Designing a nanobody against an Acytosteliales protein

Target, a ribosomal protein/NADH dehydrogenase domain-containing protein from Acytosteliales, or possibly one domain of it: MQRFYKVLDLPKPKQYSALYKAYCMQKIYLYNTEKITFITSKYGKDVTGSRMFKYTYLEPFKYWNSDVQFEEKKMISGEPGVEIKKVDGTVHFIAGRGKTADQLITEVLEKADGKKINVNIPDY

Starting nanobody: QVQLQESGGGLVQAGGSLRLSCAVSGITVSDAFLYWYRQAPGKQRELVAIILFLGFTNYADSAKGRFTISRDNTKNTVYLQMDNLKPEDTAVYYCNAVLPYGEYWGQGTQVTVSS

Here is the predicted structure of the unmutated complex.
């Protein structure tokens, strides 16, 4: 559910207003994007970054982009990463092996035409 | 019961073409990582092509420009179109599906390319 606060070293939100504040820290709109599949792998070398990326961005992406389809695939093996389908039908894959969540978000925003929106964080 | 069955192998002259098929039952092909591997006698099995959930494809260097992986979700089937075949392509070709709960292999189909 809302686990991205743990990755950001934030306490579990107790109220909707606190949850909304956490979403505002990761307000990102994805343009020209039809679907994003988050792929994690149980086995293999250097697979932690893709899992951390999912935990950090999946819920905020869903919150701000209700017109985009999001899917997670937890695989037993294979290549972890992010698969992005654009509205024009083109498909990109960003390999996640050996990358941090910060490296992955940079590449994902490039392919998903993502724009991070700076917002005033509500005072609760 | 996930089952993968390859077909379409055979003997072909160098420069020719073959289309391999992998009929899949027990899962929808769009829900799996789908691979073609090959194994020549005395060698380790090597990756040839991959197709991902949304249609992304990638190939081994030896296959780029000559082989094309595709799938038909209506027939629940994965294909490998192999063009400009070389004797070095002689191998048993395997279809492989990776899912959250397991990994499945077909029995393989022999491809033999004569010079």
């Amino acid at each position: 559910m809302q686990r991205f606060y743990k990755v950001l070293d934030l306490p579990k939100p107790k109220q909707y207003s606190a949850l909304y504040k956490a979403y505002c820290m990761q307000k990102i709109y994805l343009y020209n994007t039809e679907k994003i599949t988050f792929i994690t792998s149980k086995y293999g070398k250097d697979v932690t970054g893709s899992r951390m990326f999912k935990y950090t961005y999946l819920e905020p992406f869903k919150y701000w982009n209700s017109d985009v389809q999001f899917e997670e695939k937890k695989m037993i093996s294979g290549e972890p990463g992010v698969e992005i389908k654009k509205v024009d039908g083109t498909v990109h894959f960003i390999a996640g092996r050996g990358k941090t969540a910060d490296q992955l978000i940079t590449e994902v925003l490039e392919k998903a035409d993502g724009k991070k929106i700076n917002v005033n964080i509500p005072d609760y | 019961q996930v089952q993968l069955q390859e077909s379409g192998g055979g003997l072909v002259q160098a420069g020719g073409s073959l289309r391999l098929s992998c009929a899949v039952s027990g899962i929808t092909v769009s829900d799996a990582f789908l691979y073609w591997y090959r194994q020549a006698p005395g060698k380790q099995r090597e990756l040839v092509a991959i197709i991902l959930f949304l249609g992304f494809t990638n190939y081994a260097d030896s296959a780029k420009g000559r082989f094309t992986i595709s799938r038909d979700n209506t027939k629940n089937t994965v294909y490998l179109q192999m063009d400009n075949l070389k004797p070095e392509d002689t191998a048993v070709y395997y279809c492989n599906a990776v899912l959250p709960y397991g990994e499945y292999w077909g029995q393989g189909t022999q491809v033999t390319v004569s010079s």

The site spans several target strands and the loop from Ile76 to Glu79. The nanobody's CDR2 lies against the strands, with the backbone of residues 53 to 56 hydrogen-bonding to target Glu83, while CDR1 and CDR3 meet near target Met75. Numbering is sequential along each chain, not by an antibody scheme.

None of these nanobodies has been made or assayed; all structures and outcomes are computed. Each candidate mutates the best design so far and is compared with it. Mutations carry forward only where stated.

1. Q: Binder Phe53 rests against target Ile39, Lys73 and Met75, while Gly102 grazes target Ile76. What do Phe53His and Gly102Ile do together? A: Computed binding goes down sharply, and no reliable pose emerges. A polar ring may suit the greasy Ile39 and Met75 patch poorly, but either mutation could be responsible.

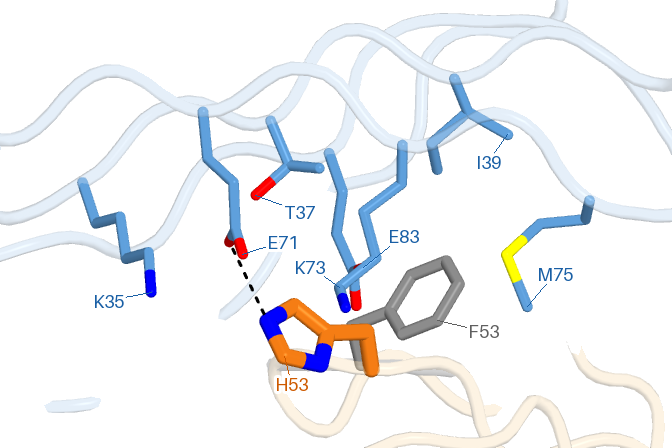
Phe53His near target Ile39, Lys73 and Met75, with the old side chain gray, the new one orange and target residues blue. Each close-up shows one of several predicted models, with close polar atoms joined by dashes; the text follows the consensus of the predictions, so the two can differ.

2. Q: Binder Phe33 contacts target Ile39, Met75 and Gly78. How does Phe33Tyr compare? A: It is a poorer predicted binder, with an uncertain placement on the target. Tyrosine adds only a hydroxyl, which suggests there is little room beyond the ring's tip.

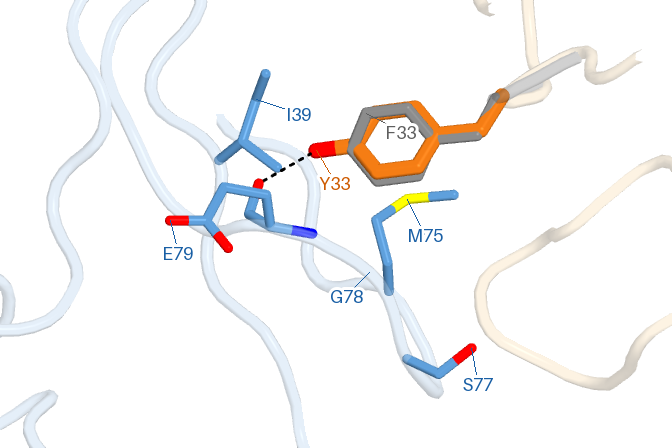
Phe33Tyr beside target Ile39, Met75 and Gly78.

3. Q: In CDR3, binder Pro100 leans on target Met75. What follows from Pro100Gln? A: Computed binding goes up, and this candidate becomes the best design so far. Gln100 lies against target Lys74 instead. Its longer side chain and less constrained backbone may help the loop settle along the strand.

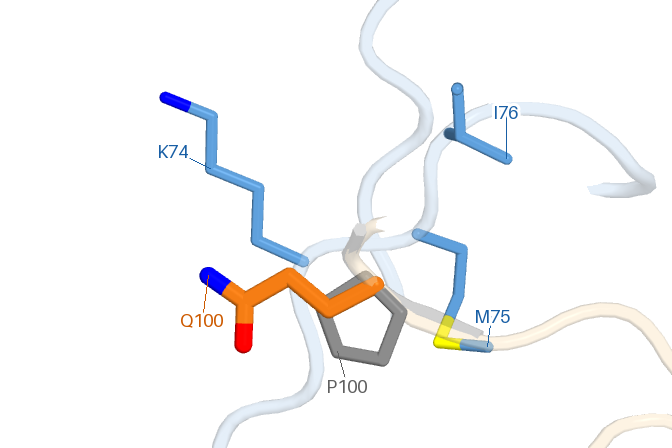
Pro100Gln with target Lys74, Met75 and Ile76.

4. Q: Binder Phe33 sits by target Ile39, Met75 and Gly78, and Leu54 touches target Lys35, Thr37 and Glu83 through Lys85. What about Phe33His with Leu54Tyr? A: The pair is far inferior by the score and gives no dependable pose. Tyrosine might crowd leucine's space, though this candidate cannot separate the two effects.

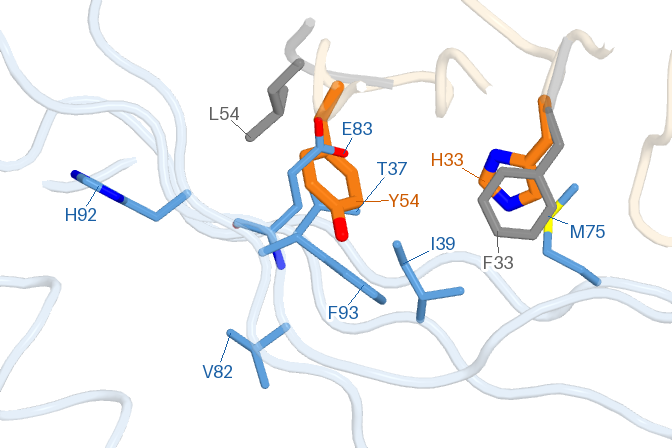
Leu54Tyr and Phe33His, overlaid on the earlier design's pose, near target Thr37, Ile39, Met75 and Glu83.

5. Q: Binder Leu52 contacts target Glu83 and Phe93, and Phe56 covers target Glu83, Val91, His92 and Phe93. How do Leu52Ile and Phe56Tyr fare? A: Computed binding is about level, so neither is kept. Both new residues touch the same partners, consistent with swaps that preserve an aliphatic chain and an aromatic ring.

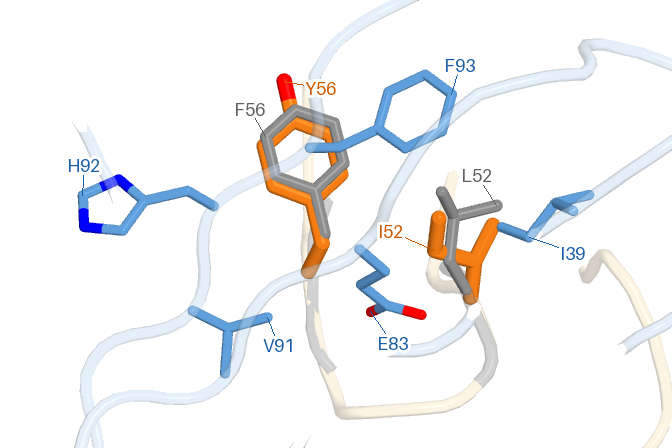
Phe56Tyr and Leu52Ile with target Glu83, Val91, His92 and Phe93.

6. Q: What does Phe56Trp do on that same target surface of Glu83 and Val91 through Phe93? A: It is expected to make little difference and is set aside. Tryptophan keeps the packing and the backbone hydrogen bond to Glu83. The surface apparently accommodates a larger ring without rewarding it.

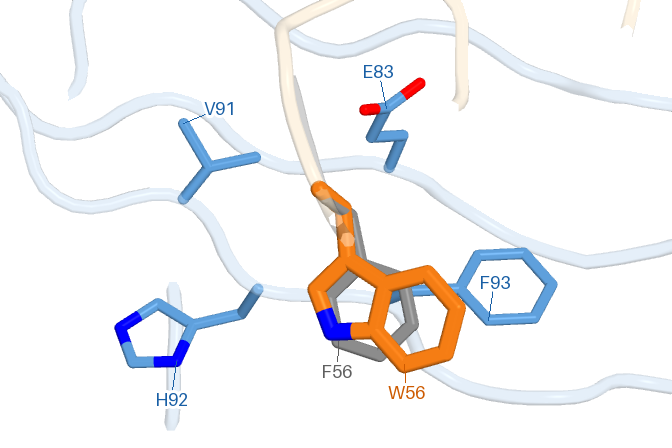
Phe56Trp against target Glu83, Val91, His92 and Phe93.

7. Q: Binder Leu54 nestles among target Lys35, Thr37, Glu83, Ile84 and Lys85. What is the effect of Leu54Glu? A: It is expected to hurt. Glu54 forms a salt bridge with Lys35, but loses Thr37 and Ile84 and approaches the negative charge of target Glu71. The new ion pair probably cannot repay the lost packing and the repulsion.

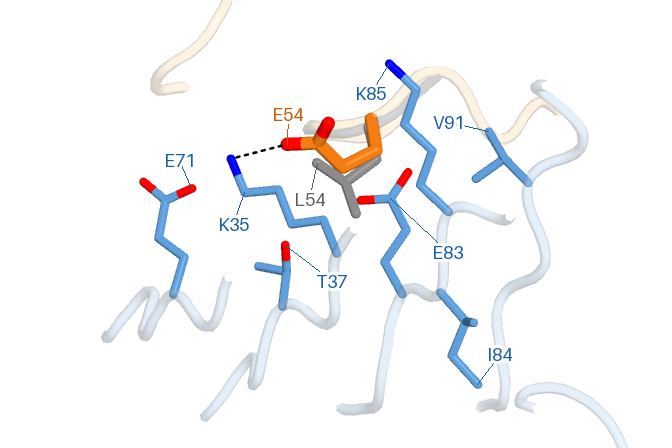
Leu54Glu among target Lys35, Thr37, Glu71 and Lys85.

8. Q: With binder Leu54 in that same niche, how does Leu54Val perform? A: It is a much poorer predicted binder, and the model cannot place it with confidence. Hydrophobicity alone seems insufficient: valine is shorter and branches next to the backbone, so it may miss surfaces that leucine reaches.

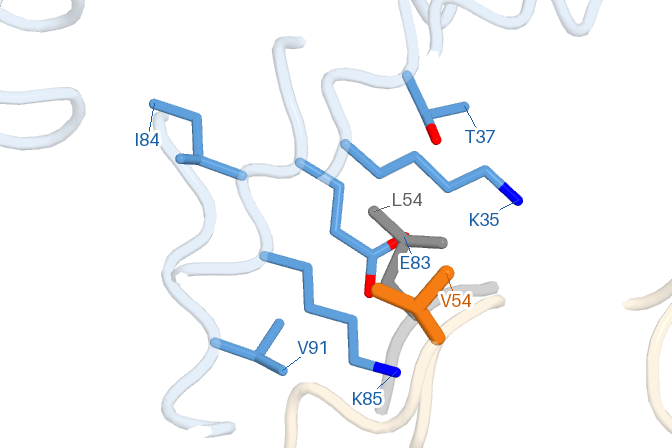
Leu54Val near target Lys35, Thr37, Ile84 and Lys85.

9. Q: Binder Asp31 forms a salt bridge with target Lys73. What happens with Asp31Val? A: Computed binding goes down. Valine only brushes target Met75 and has no charge to offer the lysine, so the missing salt bridge is the likely cost.

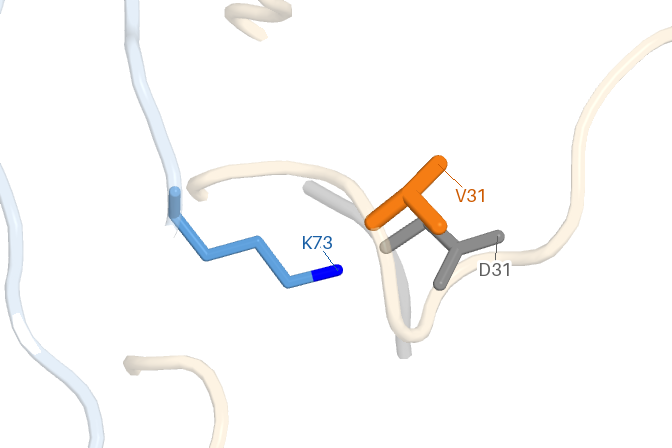
Asp31Val beside target Lys73.

10. Q: Binder Phe56 spreads over target Glu83 and Val91 through Phe93, and Gly102 skims target Ile76. How do Phe56Leu and Gly102Arg compare? A: Together they are expected to hurt greatly, and no credible pose is found. Losing the flat ring could matter, as could adding a long, charged chain to CDR3; neither is tried alone.

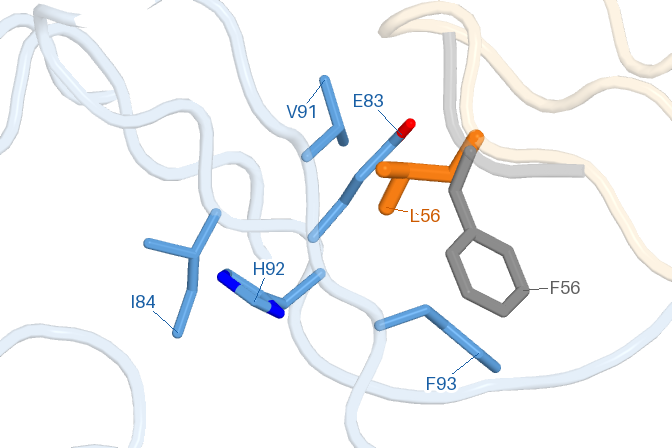
Phe56Leu, overlaid on the earlier design's pose, by target Val91, His92 and Phe93.

11. Q: Binder Gly55 hydrogen-bonds through its backbone to target Glu83. What comes of Gly55Asp? A: The candidate is far inferior by the score, with no trustworthy pose. The turn may need glycine's backbone freedom, and aspartate would also put a negative charge near Glu83.

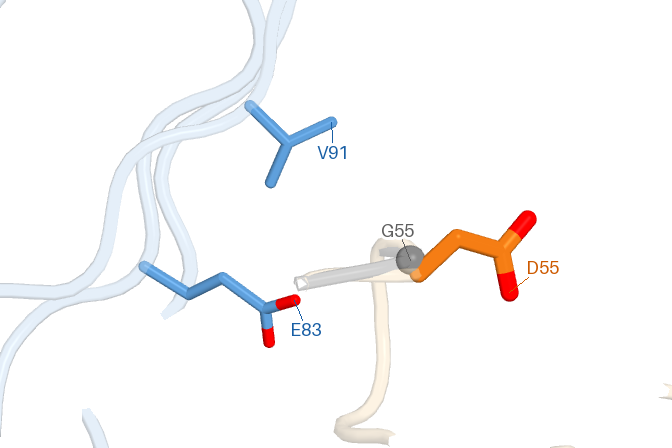
Gly55Asp near target Glu83 and Val91.

12. Q: Binder Glu103 makes only glancing contact with target Ser77. What does Glu103Ile do? A: It gives a better predicted binder and is carried forward. Ile103 packs against target Ile76, so the gain plausibly comes from trading a little-used charge for contact between two hydrophobic side chains.

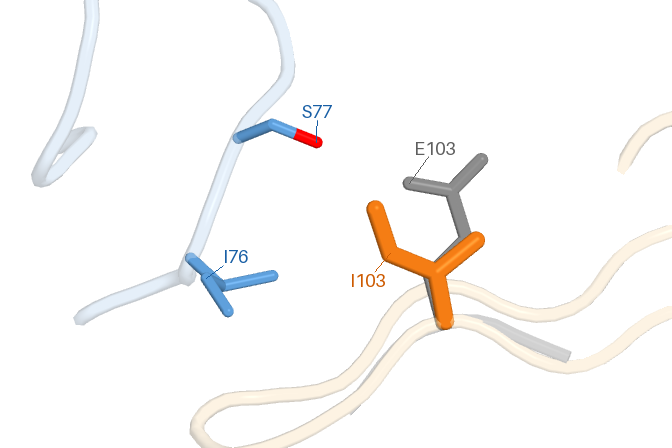
Glu103Ile with target Ile76 and Ser77.

13. Q: Binder Phe33 touches target Ile39, Met75 and Gly78, while Phe56 lies over target Glu83 and Val91 through Phe93. What about Phe33His with Phe56Trp? A: This candidate is superior by the score, and both mutations are kept. His33 retains Ile39 and Met75, contacts target Glu79 and hydrogen-bonds to its backbone. Binder Tyr35 gains packing and a hydrogen bond with Glu79, and binder Leu52 trades Glu83 for Glu79. Trp56 keeps the old contacts and was neutral alone in an earlier design, so His33 is the likelier contributor, though it is not isolated here. This also points suspicion at Leu54Tyr in candidate 4.

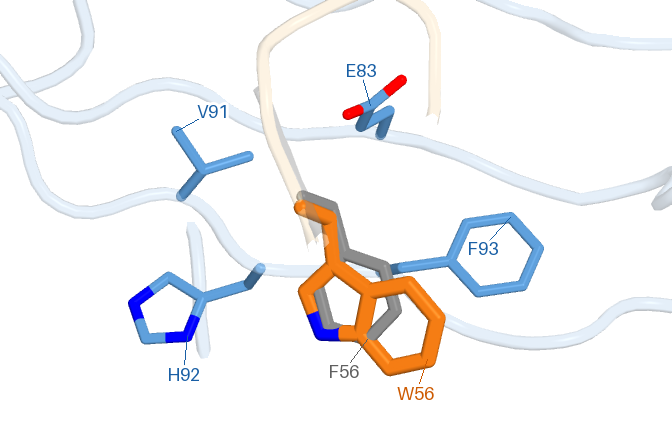
Phe56Trp over target Glu83, Val91, His92 and Phe93.

14. Q: Binder Gln100 now touches target Lys74 and shares a backbone hydrogen bond with target Ile76. What is the effect of reverting it, Gln100Pro? A: Computed binding goes down steeply. Proline keeps both interactions and adds target Met75, so the contacts do not explain the drop. The direction agrees with candidate 3, and proline's rigidity is one possible cause.

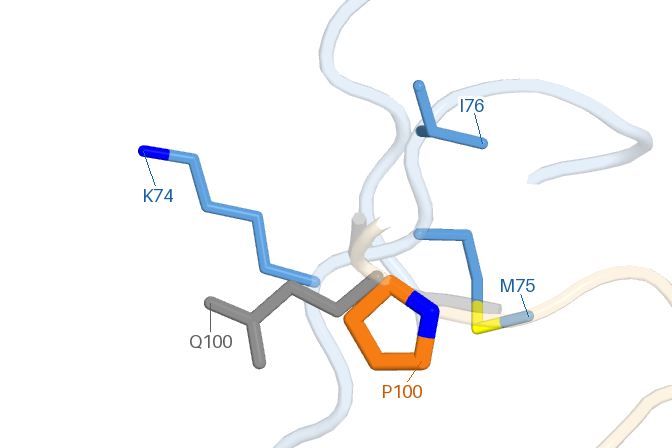
Gln100Pro alongside target Lys74, Met75 and Ile76.

15. Q: Binder Gly102 is just within reach of target Ile76. How does Gly102Thr fare? A: The two designs are about equal by the score, and glycine stays. Threonine likewise only grazes Ile76, suggesting that a small side chain fits here but adds little.

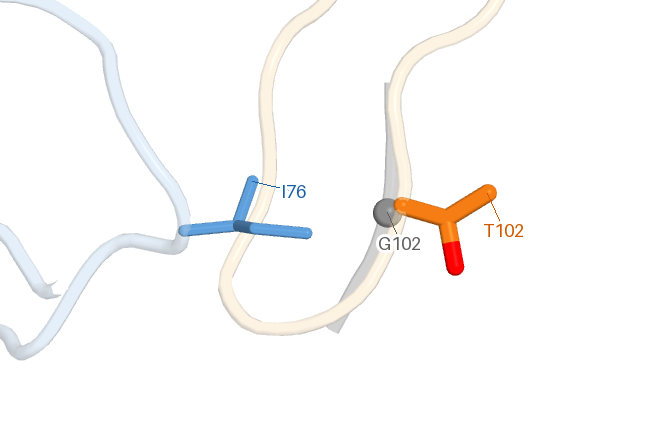
Gly102Thr near target Ile76.

16. Q: Binder Tyr101 also has only marginal contact with target Ile76. What follows from Tyr101Lys? A: It is a poorer predicted binder. Lysine's own contact is just as faint, but binder His33 loses its hydrogen bond to target Glu79, Leu52 its packing there, and Gln100 its backbone bond to target Ile76. Tyrosine may support the interface indirectly by shaping the binder's loops.

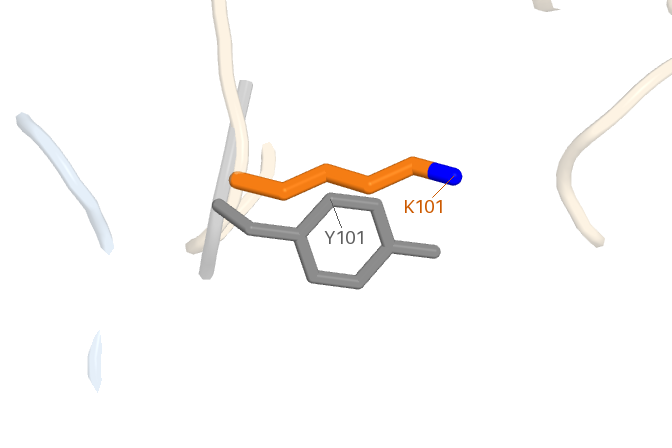
Tyr101Lys, with no target residue close enough to be drawn.

17. Q: Binder Asp31 still pairs with target Lys73. What does Asp31Glu do? A: The mutation is expected to hurt. Despite its identical charge, glutamate holds no stable target contact, and binder Tyr35 and Leu52 lose touch with target Glu79. The salt bridge seems to depend on side-chain length as well as charge.

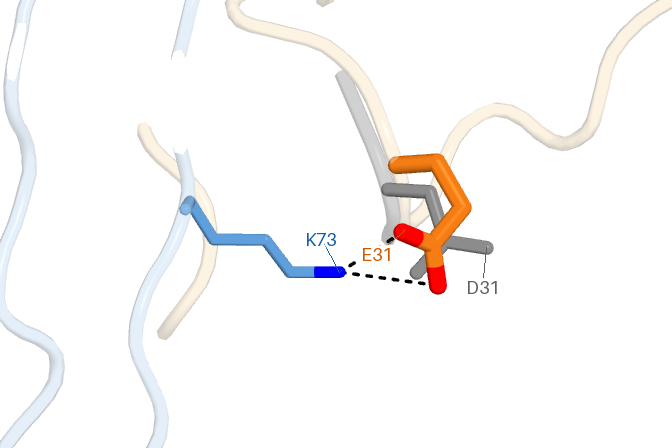
Asp31Glu near target Lys73.

18. Q: Binder Leu54 now rests on target Lys35, Thr37 and Glu83. How does Leu54Phe compare? A: It is far inferior by the score, and its pose is unresolved. The ring is probably too bulky. Taken with the valine, glutamate and tyrosine candidates, this suggests a niche closely matched to leucine.

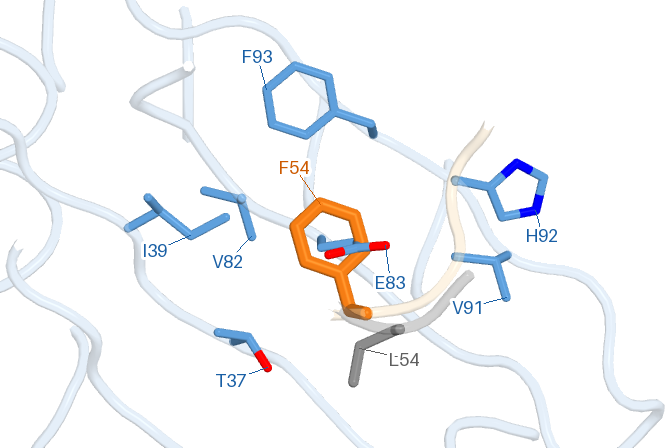
Leu54Phe, overlaid on the earlier design's pose, near target Thr37, Ile39 and Glu83.

19. Q: Binder His33 contacts target Ile39, Met75 and Glu79, and hydrogen-bonds to the Glu79 backbone. What happens with His33Ile? A: Computed binding goes up, and the mutation is kept. Ile33 packs on Met75 and Glu79, giving up Ile39 and the hydrogen bond. Binder Leu52 regains target Glu83 and Leu54 regains target Lys85, while Tyr35 loses its packing on Glu79 but keeps its hydrogen bond. A compact side chain at 33 may let the neighboring loops seat more closely, which would fit the tyrosine and histidine results too.

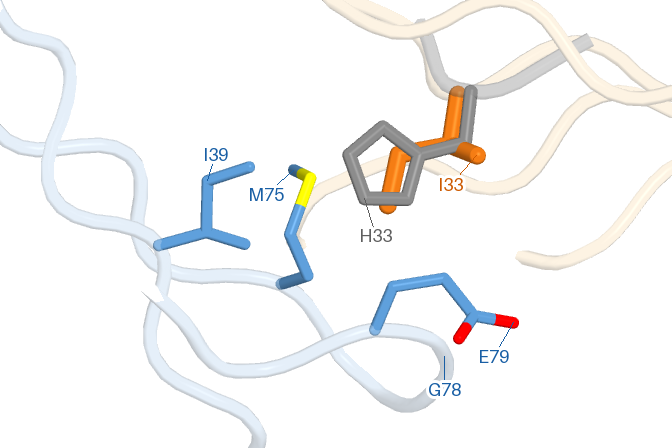
His33Ile among target Ile39, Met75, Gly78 and Glu79.

Candidate 19 is the best overall. It carries Phe33Ile, Phe56Trp, Pro100Gln and Glu103Ile, and is a far better predicted binder than the start, with a confidently modelled interface.

Final nanobody: QVQLQESGGGLVQAGGSLRLSCAVSGITVSDAILYWYRQAPGKQRELVAIILFLGWTNYADSAKGRFTISRDNTKNTVYLQMDNLKPEDTAVYYCNAVLQYGIYWGQGTQVTVSS

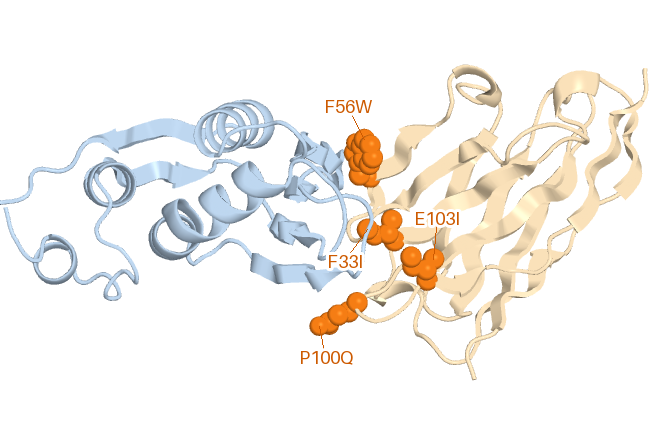
The whole final complex, with the target pale blue, the binder pale orange and side chains that differ from the start as orange spheres.

What does this target want from a binder? The predictions favor a CDR2 whose backbone hydrogen-bonds to target Glu83, with Phe53 against target Ile39 and Met75, leucine at 54, glycine at 55 and an aromatic ring at 56 over target Val91 through Phe93. In CDR1 they favor aspartate at 31 to meet target Lys73 and a compact hydrophobic residue at 33, with Tyr35 hydrogen-bonding to target Glu79 and Ile50 and Leu52 packing against it. In CDR3, Leu99 and Gln100 form backbone hydrogen bonds with target Ile76, and the predictions favor tyrosine at 101 and isoleucine at 103, the latter touching that same Ile76.

They disfavor valine or glutamate at 31, tyrosine at 33, a shorter, bulkier or acidic residue at 54, aspartate at 55, proline at 100 and lysine at 101.